Designing a minibinder against a Leeuwenhoekiella PH domain-containing protein

The target is a PH domain-containing protein from Leeuwenhoekiella, possibly just one domain of it. Its site is a helical surface bearing nonpolar, polar and charged side chains.

Target sequence: MSTTQDYFFTIQLFNKDIEELNLWMTHLENLTTEINQLAVIEKQLLKNIDINYNLLAFRRKNTLFMASIFRQEQRLLKEKEYGHETYNLKWNREHDLHRSLFTQHLKAFRALQSTVYKKLSLLERR

Starting binder, 63 residues: MTLKEWAKTPIGKRVIREGMDIALDEMLKYFKLSSESDGKDSDRNFKAGEAYENILRALRKLS

In silico complex, binder last:
Amino acid sequence: MSTTQDYFFTIQLFNKDIEELNLWMTHLENLTTEINQLAVIEKQLLKNIDINYNLLAFRRKNTLFMASIFRQEQRLLKEKEYGHETYNLKWNREHDLHRSLFTQHLKAFRALQSTVYKKLSLLERR
Amino acid sequence: MTLKEWAKTPIGKRVIREGMDIALDEMLKYFKLSSESDGKDSDRNFKAGEAYENILRALRKLS
């Protein structure tokens, strides 16, 4: 069995997933800032308790998802450094799941953001 | 050697990664406590979670 060739390809595939997870983590950090800005806008201009509740709920979801992504990144780093598994279908399926959840999470944020901006545009004053 | 240069060394990367693990654990702990408490206790716990979140973000910028 060629363990050196398998090891090299395994490292490359783990690195690809790690890089994507790191980019998603950065995006989620930026979303935290955007959510906080929307919360200020809601509090000062809209004063809508339902929107406030949804923003706080989404803020919590964003934090939990950040933790999930960070933990997965650390799992892959540890496997790359100390593990003996090849990159297999399990790792690939877990990564595809996270990608789907990240995409859905962004879509949900953009829907909430759009709701805030629509209600702002209906404020016919200054 | 600058802090950013140190952060890219093997030892620097390891220290930062362990710091991020600690910050994440504390962040999750306090956000959980916030969700399980009411009123002022919930607000204080949420703010503690935010502080660790800021620490995690700062450490990630170094990595």
């Amino acid at each position: 069995m060629s363990t050196t060739q398998d090891y090299f390809f395994t490292i490359q595939l783990f690195n690809k997933d790690i890089e994507e997870l790191n980019l998603w983590m950065t995006h989620l950090e930026n979303l935290t800032t955007e959510i906080n800005q929307l919360a200020v806008i809601e509090k000062q201009l809209l004063k809508n308790i339902d929107i406030n509740y949804n923003l706080l709920a989404f803020r919590r979801k964003n934090t939990l998802f950040m933790a999930s992504i960070f933990r997965q990144e650390q799992r892959l780093l540890k496997e790359k450094e100390y593990g003996h598994e090849t990159y297999n279908l399990k790792w690939n399926r877990e990564h595809d799941l996270h990608r789907s959840l990240f995409t859905q999470h962004l879509k949900a944020f953009r829907a909430l953001q759009s709701t805030v901006y629509k209600k702002l545009s209906l404020l016919e004053r200054r | 050697m600058t802090l950013k240069e140190w952060a890219k060394t093997p030892i620097g990367k390891r220290v930062i990664r362990e710091g991020m693990d600690i910050a994440l654990d504390e962040m999750l702990k306090y956000f959980k406590l916030s969700s399980e408490s009411d009123g002022k206790d919930s607000d204080r716990n949420f703010k503690a979670g935010e502080a660790y979140e800021n620490i995690l973000r700062a450490l990630r910028k170094l990595s």

Nothing here has been measured: all structures and outcomes are computed predictions. Each mutant is built on the current lead, the best design up to that point.

Binder E53, in helix 3, forms a salt bridge with target R59. Does E53L weaken or strengthen binding? It greatly strengthens predicted binding, and this mutant becomes the current lead. The binder shifts, L53 settles against target M66 and F70, and binder D21 pairs with target K78. Covering nonpolar surface probably outweighs the lost charge pair.

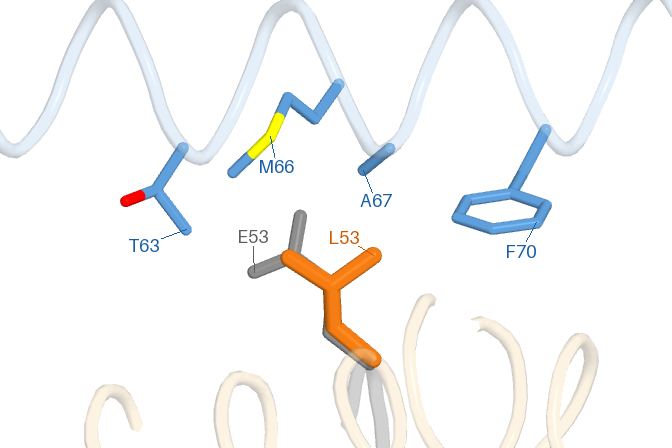
E53L near target T63, M66, A67 and F70, with the old binder overlaid on the new pose, the old side chain gray, the new one orange and target residues blue. Each close-up shows one of several predicted models, with close polar atoms joined by dashes; the description keeps to bonds found in a majority of the models.

Binder L56, in helix 3, rests against target F70. If we make L56G, do we lose affinity? No, predicted affinity rises, and the substitution is kept. Glycine hardly reaches F70, while binder M27 now meets it and binder E50 hydrogen-bonds to target T63. Removing bulk may let neighboring residues fit better.

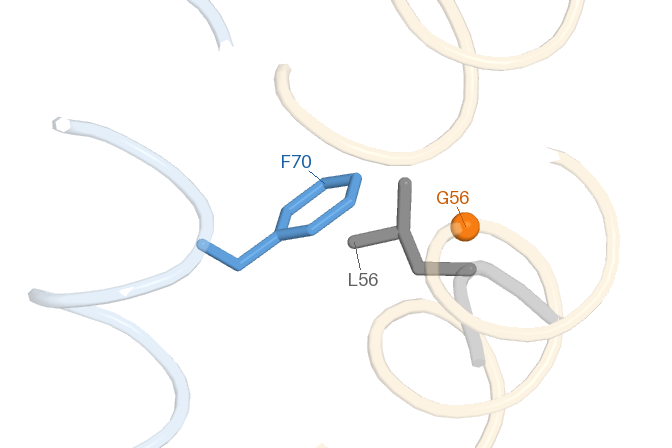
L56G beside target F70.

Binder F31, in helix 2, covers target T63, L64 and A67. After F31M, how well does this binder bind? Less well than before, the prediction suggests, so the current lead stands. Methionine reaches only L64, probably because a flexible chain covers less of this patch than a broad ring.

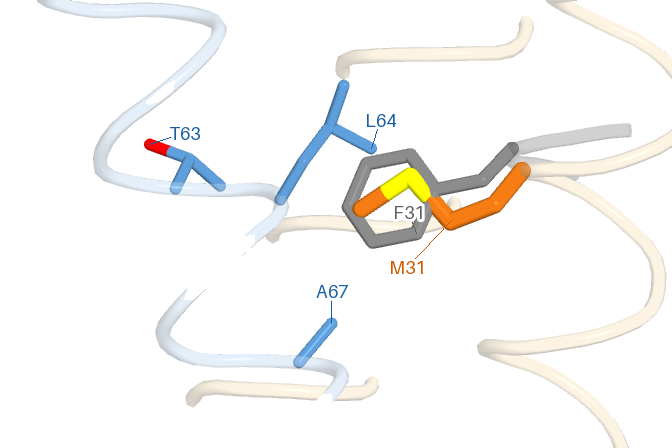
F31M with target T63, L64 and A67.

While binder F31 covers that patch, binder K61 in helix 3 only grazes target E29. Would F31T with K61H make the binder better? Probably not; it looks worse and is dropped. T31 retains only target L64, and H61 has no stable partner. Losing the ring is a plausible cause, though the substitutions are not separated.

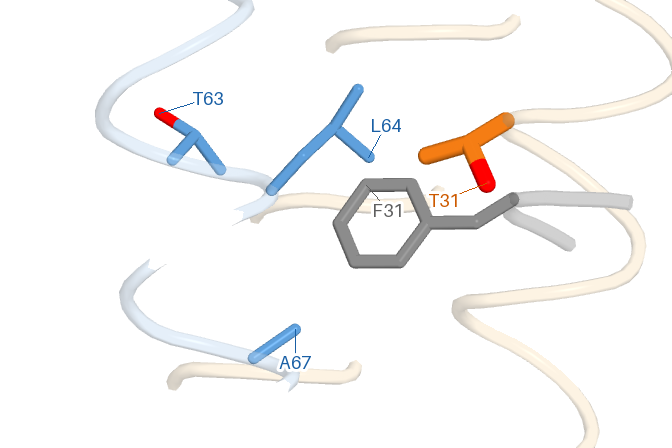
F31T with target T63, L64 and A67.

Binder M20, in helix 2, touches target Q74, and binder L53 lies against target M66, A67 and F70. Is M20L with L53V deleterious to binding? Yes, it is predicted to be highly deleterious. L20 moves to target F70, and V53 keeps only M66. Valine may be too short, but this pair alone cannot assign the blame.

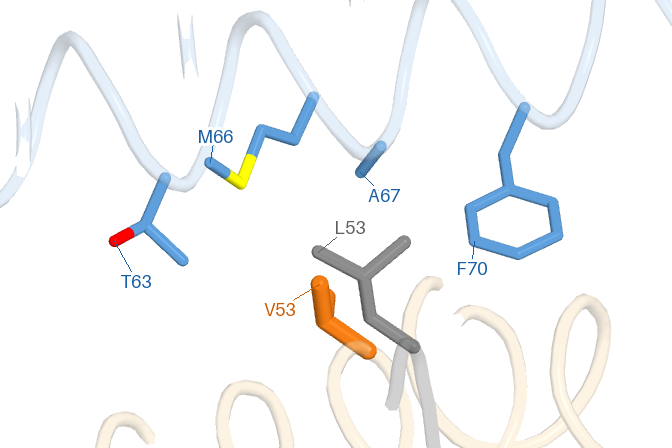
L53V with target T63, M66, A67 and F70.

Binder F46, in helix 3, lies across target R60, T63 and L64. Does the F46E mutant gain or lose affinity? It loses a great deal of predicted affinity, so F46 stays. Glutamate forms a salt bridge with target R60 but leaves T63 and L64, and binder D43 loses its own bridge to that arginine. Exchanging one charge pair for another apparently cannot repay the lost packing.

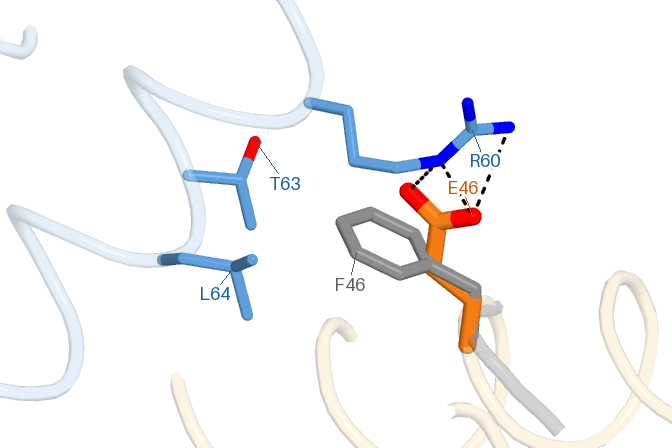
F46E with target R60, T63 and L64.

Binder M20 still touches target Q74 in the current lead. Does M20L alone weaken or strengthen binding? Neither; predicted binding is about steady, and methionine stays. Leucine trades Q74 for target F70, seemingly an even exchange. This points to L53V as the main source of the earlier pair's loss.

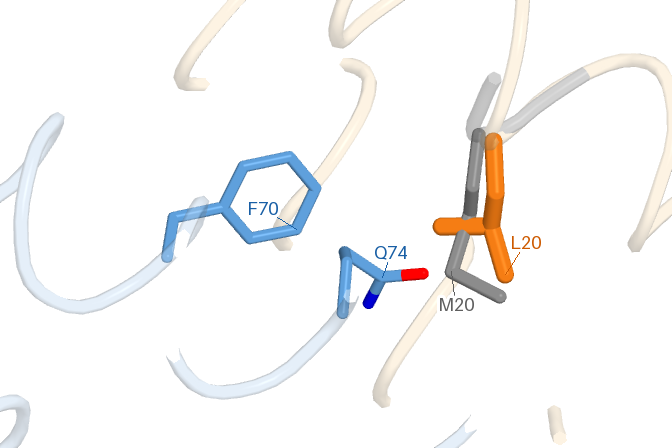
M20L with target F70 and Q74.

Binder L28, in helix 2, leans on target R71, and binder L53 on target M66, A67 and F70. If we make L28H and L53P, do we lose affinity? Yes, predicted affinity falls steeply. No reliable bound arrangement emerges, so contacts cannot explain the result. Proline may disrupt helix 3, although the histidine could also contribute.

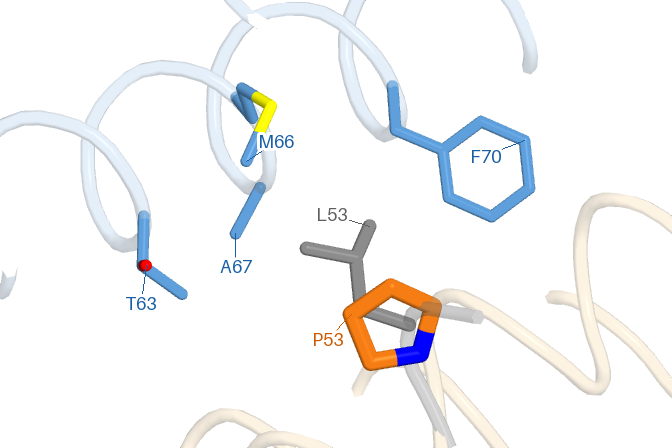
L53P with target T63, M66, A67 and F70.

Binder R17, in helix 2, pairs with target E81, while binder R57, in helix 3, touches target M25 and M66 and forms a salt bridge with E29. After R17Q and R57L, how well does this binder bind? Better than before, by prediction, and both enter the current lead. Q17 hydrogen-bonds to target Q74, L57 meets target M25 and F70, and binder R60 gains contacts with target N22 and M25. Wider nonpolar coverage may help, but neither substitution can be credited alone.

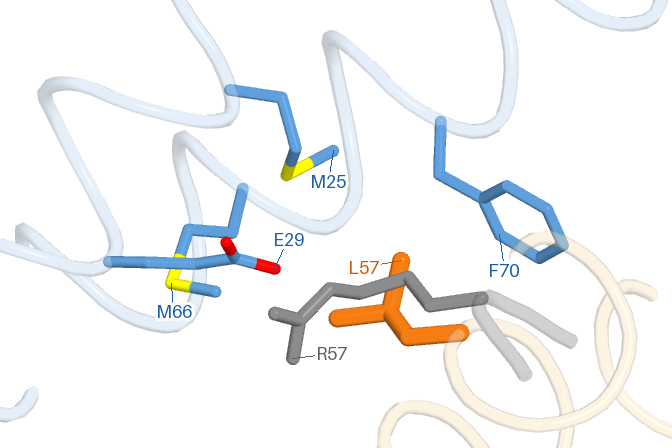
R57L with target M25, E29, M66 and F70.

Binder F46 still spans target R60, T63 and L64. Would F46W make the binder better? Probably not; it looks essentially unchanged, and phenylalanine stays. Tryptophan touches the same residues, suggesting that either aromatic side chain covers this surface adequately.

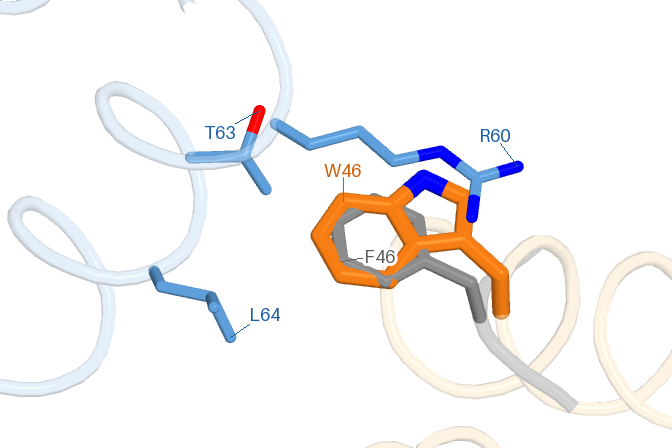
F46W with target R60, T63 and L64.

Binder F31 and F46 share target T63 and L64, and also reach target A67 and R60, respectively. Is F31V with F46E deleterious to binding? Yes, severely so in the prediction. V31 keeps only target L64, and E46 makes no lasting contact. Removing both rings probably uncovers much of the patch, though F46E alone is already very costly in an earlier lead.

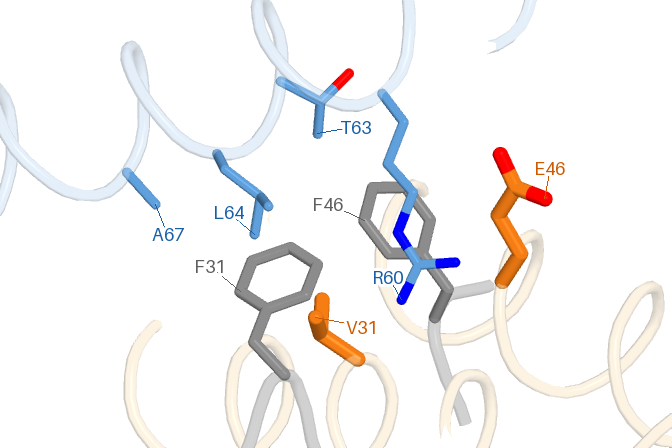
F31V and F46E with target R60, T63, L64 and A67.

Binder L57 sits against target M25 and F70. Does the L57P mutant gain or lose affinity? Its computed affinity drops sharply, so leucine stays. Proline merely brushes target E29, and binder R60 loses target N22 and M25. Lacking a backbone amide hydrogen, proline probably distorts the helix as well as removing leucine's packing.

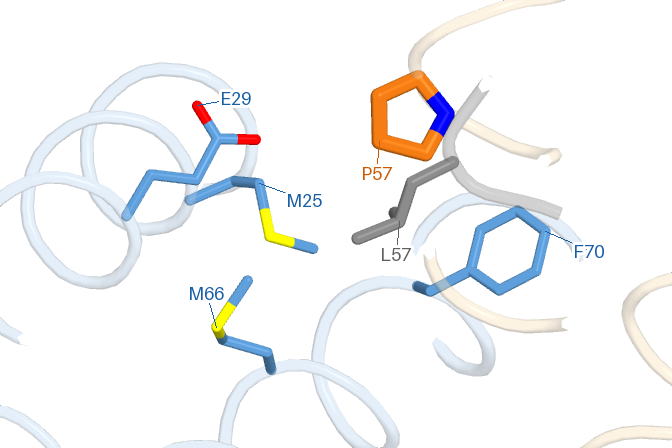
L57P with target M25, E29, M66 and F70.

In helix 3, binder D43 forms a salt bridge with target R60, and binder K61 scarcely reaches target E29. Does D43N with K61R weaken or strengthen binding? Neither; modelled binding holds about level, and the current lead stands. N43 hydrogen-bonds to target R60, while R61 forms a salt bridge with target E29. The changes may offset each other, or each may matter little.

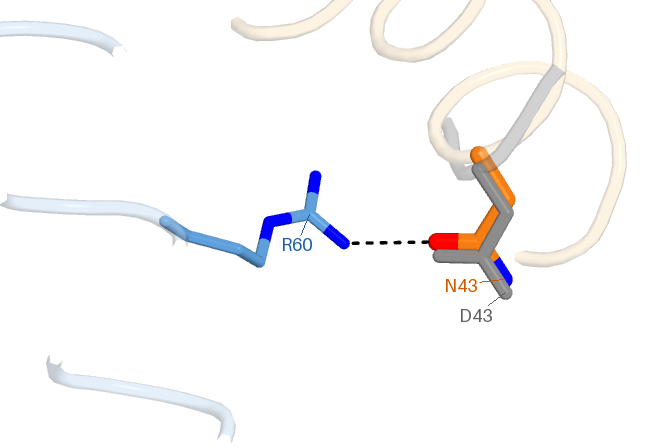
D43N beside target R60.

Binder F31 continues to cover target T63, L64 and A67. If we make F31D, do we lose affinity? Yes, predicted affinity falls. Aspartate touches only L64, and binder L53 loses target M66 and F70. As with the other replacements here, reduced coverage is a likely cause, and a charge is poorly suited to this largely nonpolar patch.

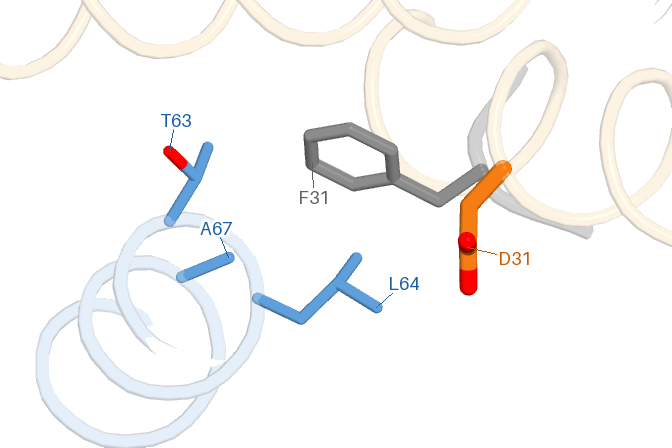
F31D with target T63, L64 and A67.

Binder L53 nestles among target M66, A67 and F70. After L53Y, how well does this binder bind? It is expected to bind far less well. Tyrosine keeps those partners, but binder M27, L57 and R60 lose target F70, M25 and N22, respectively. The larger ring may push its neighbors out of place, despite new contacts elsewhere.

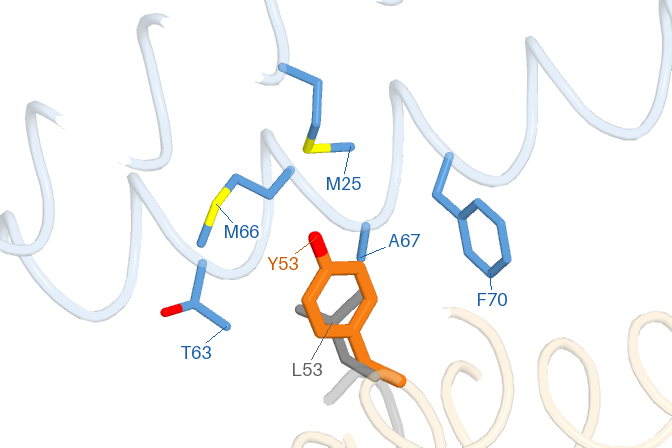
L53Y with target M25, T63, M66, A67 and F70.

Binder R60, in helix 3, hydrogen-bonds to target N22, touches M25 and F70, and forms a salt bridge with E73; binder F31 covers target T63, L64 and A67. Would F31M with R60Q make the binder better? Probably not; it looks worse. M31 keeps only target L64, while Q60 touches target F70 and hydrogen-bonds to E73. Since F31M alone is unfavorable in an earlier lead, the effect of R60Q is uncertain.

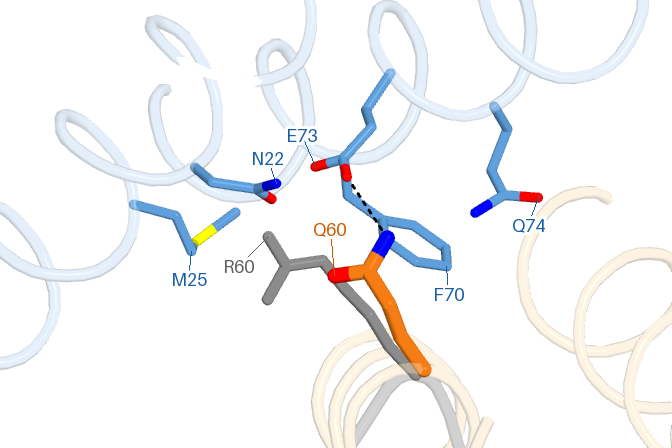
R60Q with target N22, M25, F70, E73 and Q74.

The best design overall carries E53L, L56G, R17Q and R57L. It ranks far above the start, and its interface is predicted with confidence.

Final sequence: MTLKEWAKTPIGKRVIQEGMDIALDEMLKYFKLSSESDGKDSDRNFKAGEAYLNIGLALRKLS

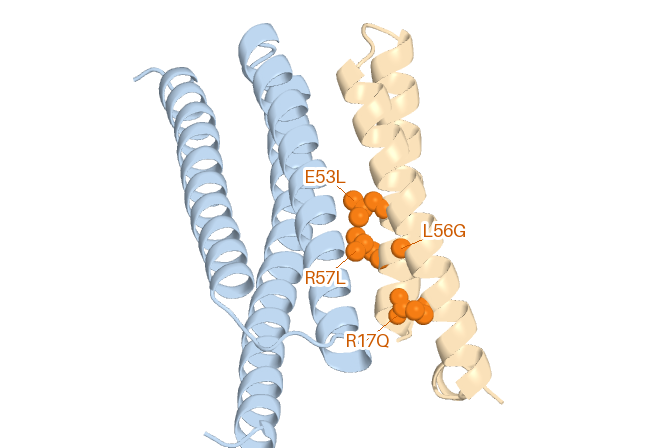
The final complex, with the target pale blue, the binder pale orange and side chains that differ from the start as orange spheres.

The predictions favor a binder that covers the target's nonpolar surface with closely fitted side chains. Binder position 53 does best with leucine against target M66, A67 and F70. The patch around target T63 and L64 favors aromatic binder residues: phenylalanine at 31, and phenylalanine or tryptophan at 46. On the binder, glycine is preferred to leucine at 56, Q17 and L57 are favored as a pair, and position 20 accepts methionine or leucine.

Around this core, binder D21, D43 and R60 pair with target K78, R60 and E73, respectively, though no mutant isolates the worth of these bridges. The predictions argue against smaller or charged replacements for the binder's rings at 31 and 46, against glutamate, valine or tyrosine at 53, and against proline within helix 3.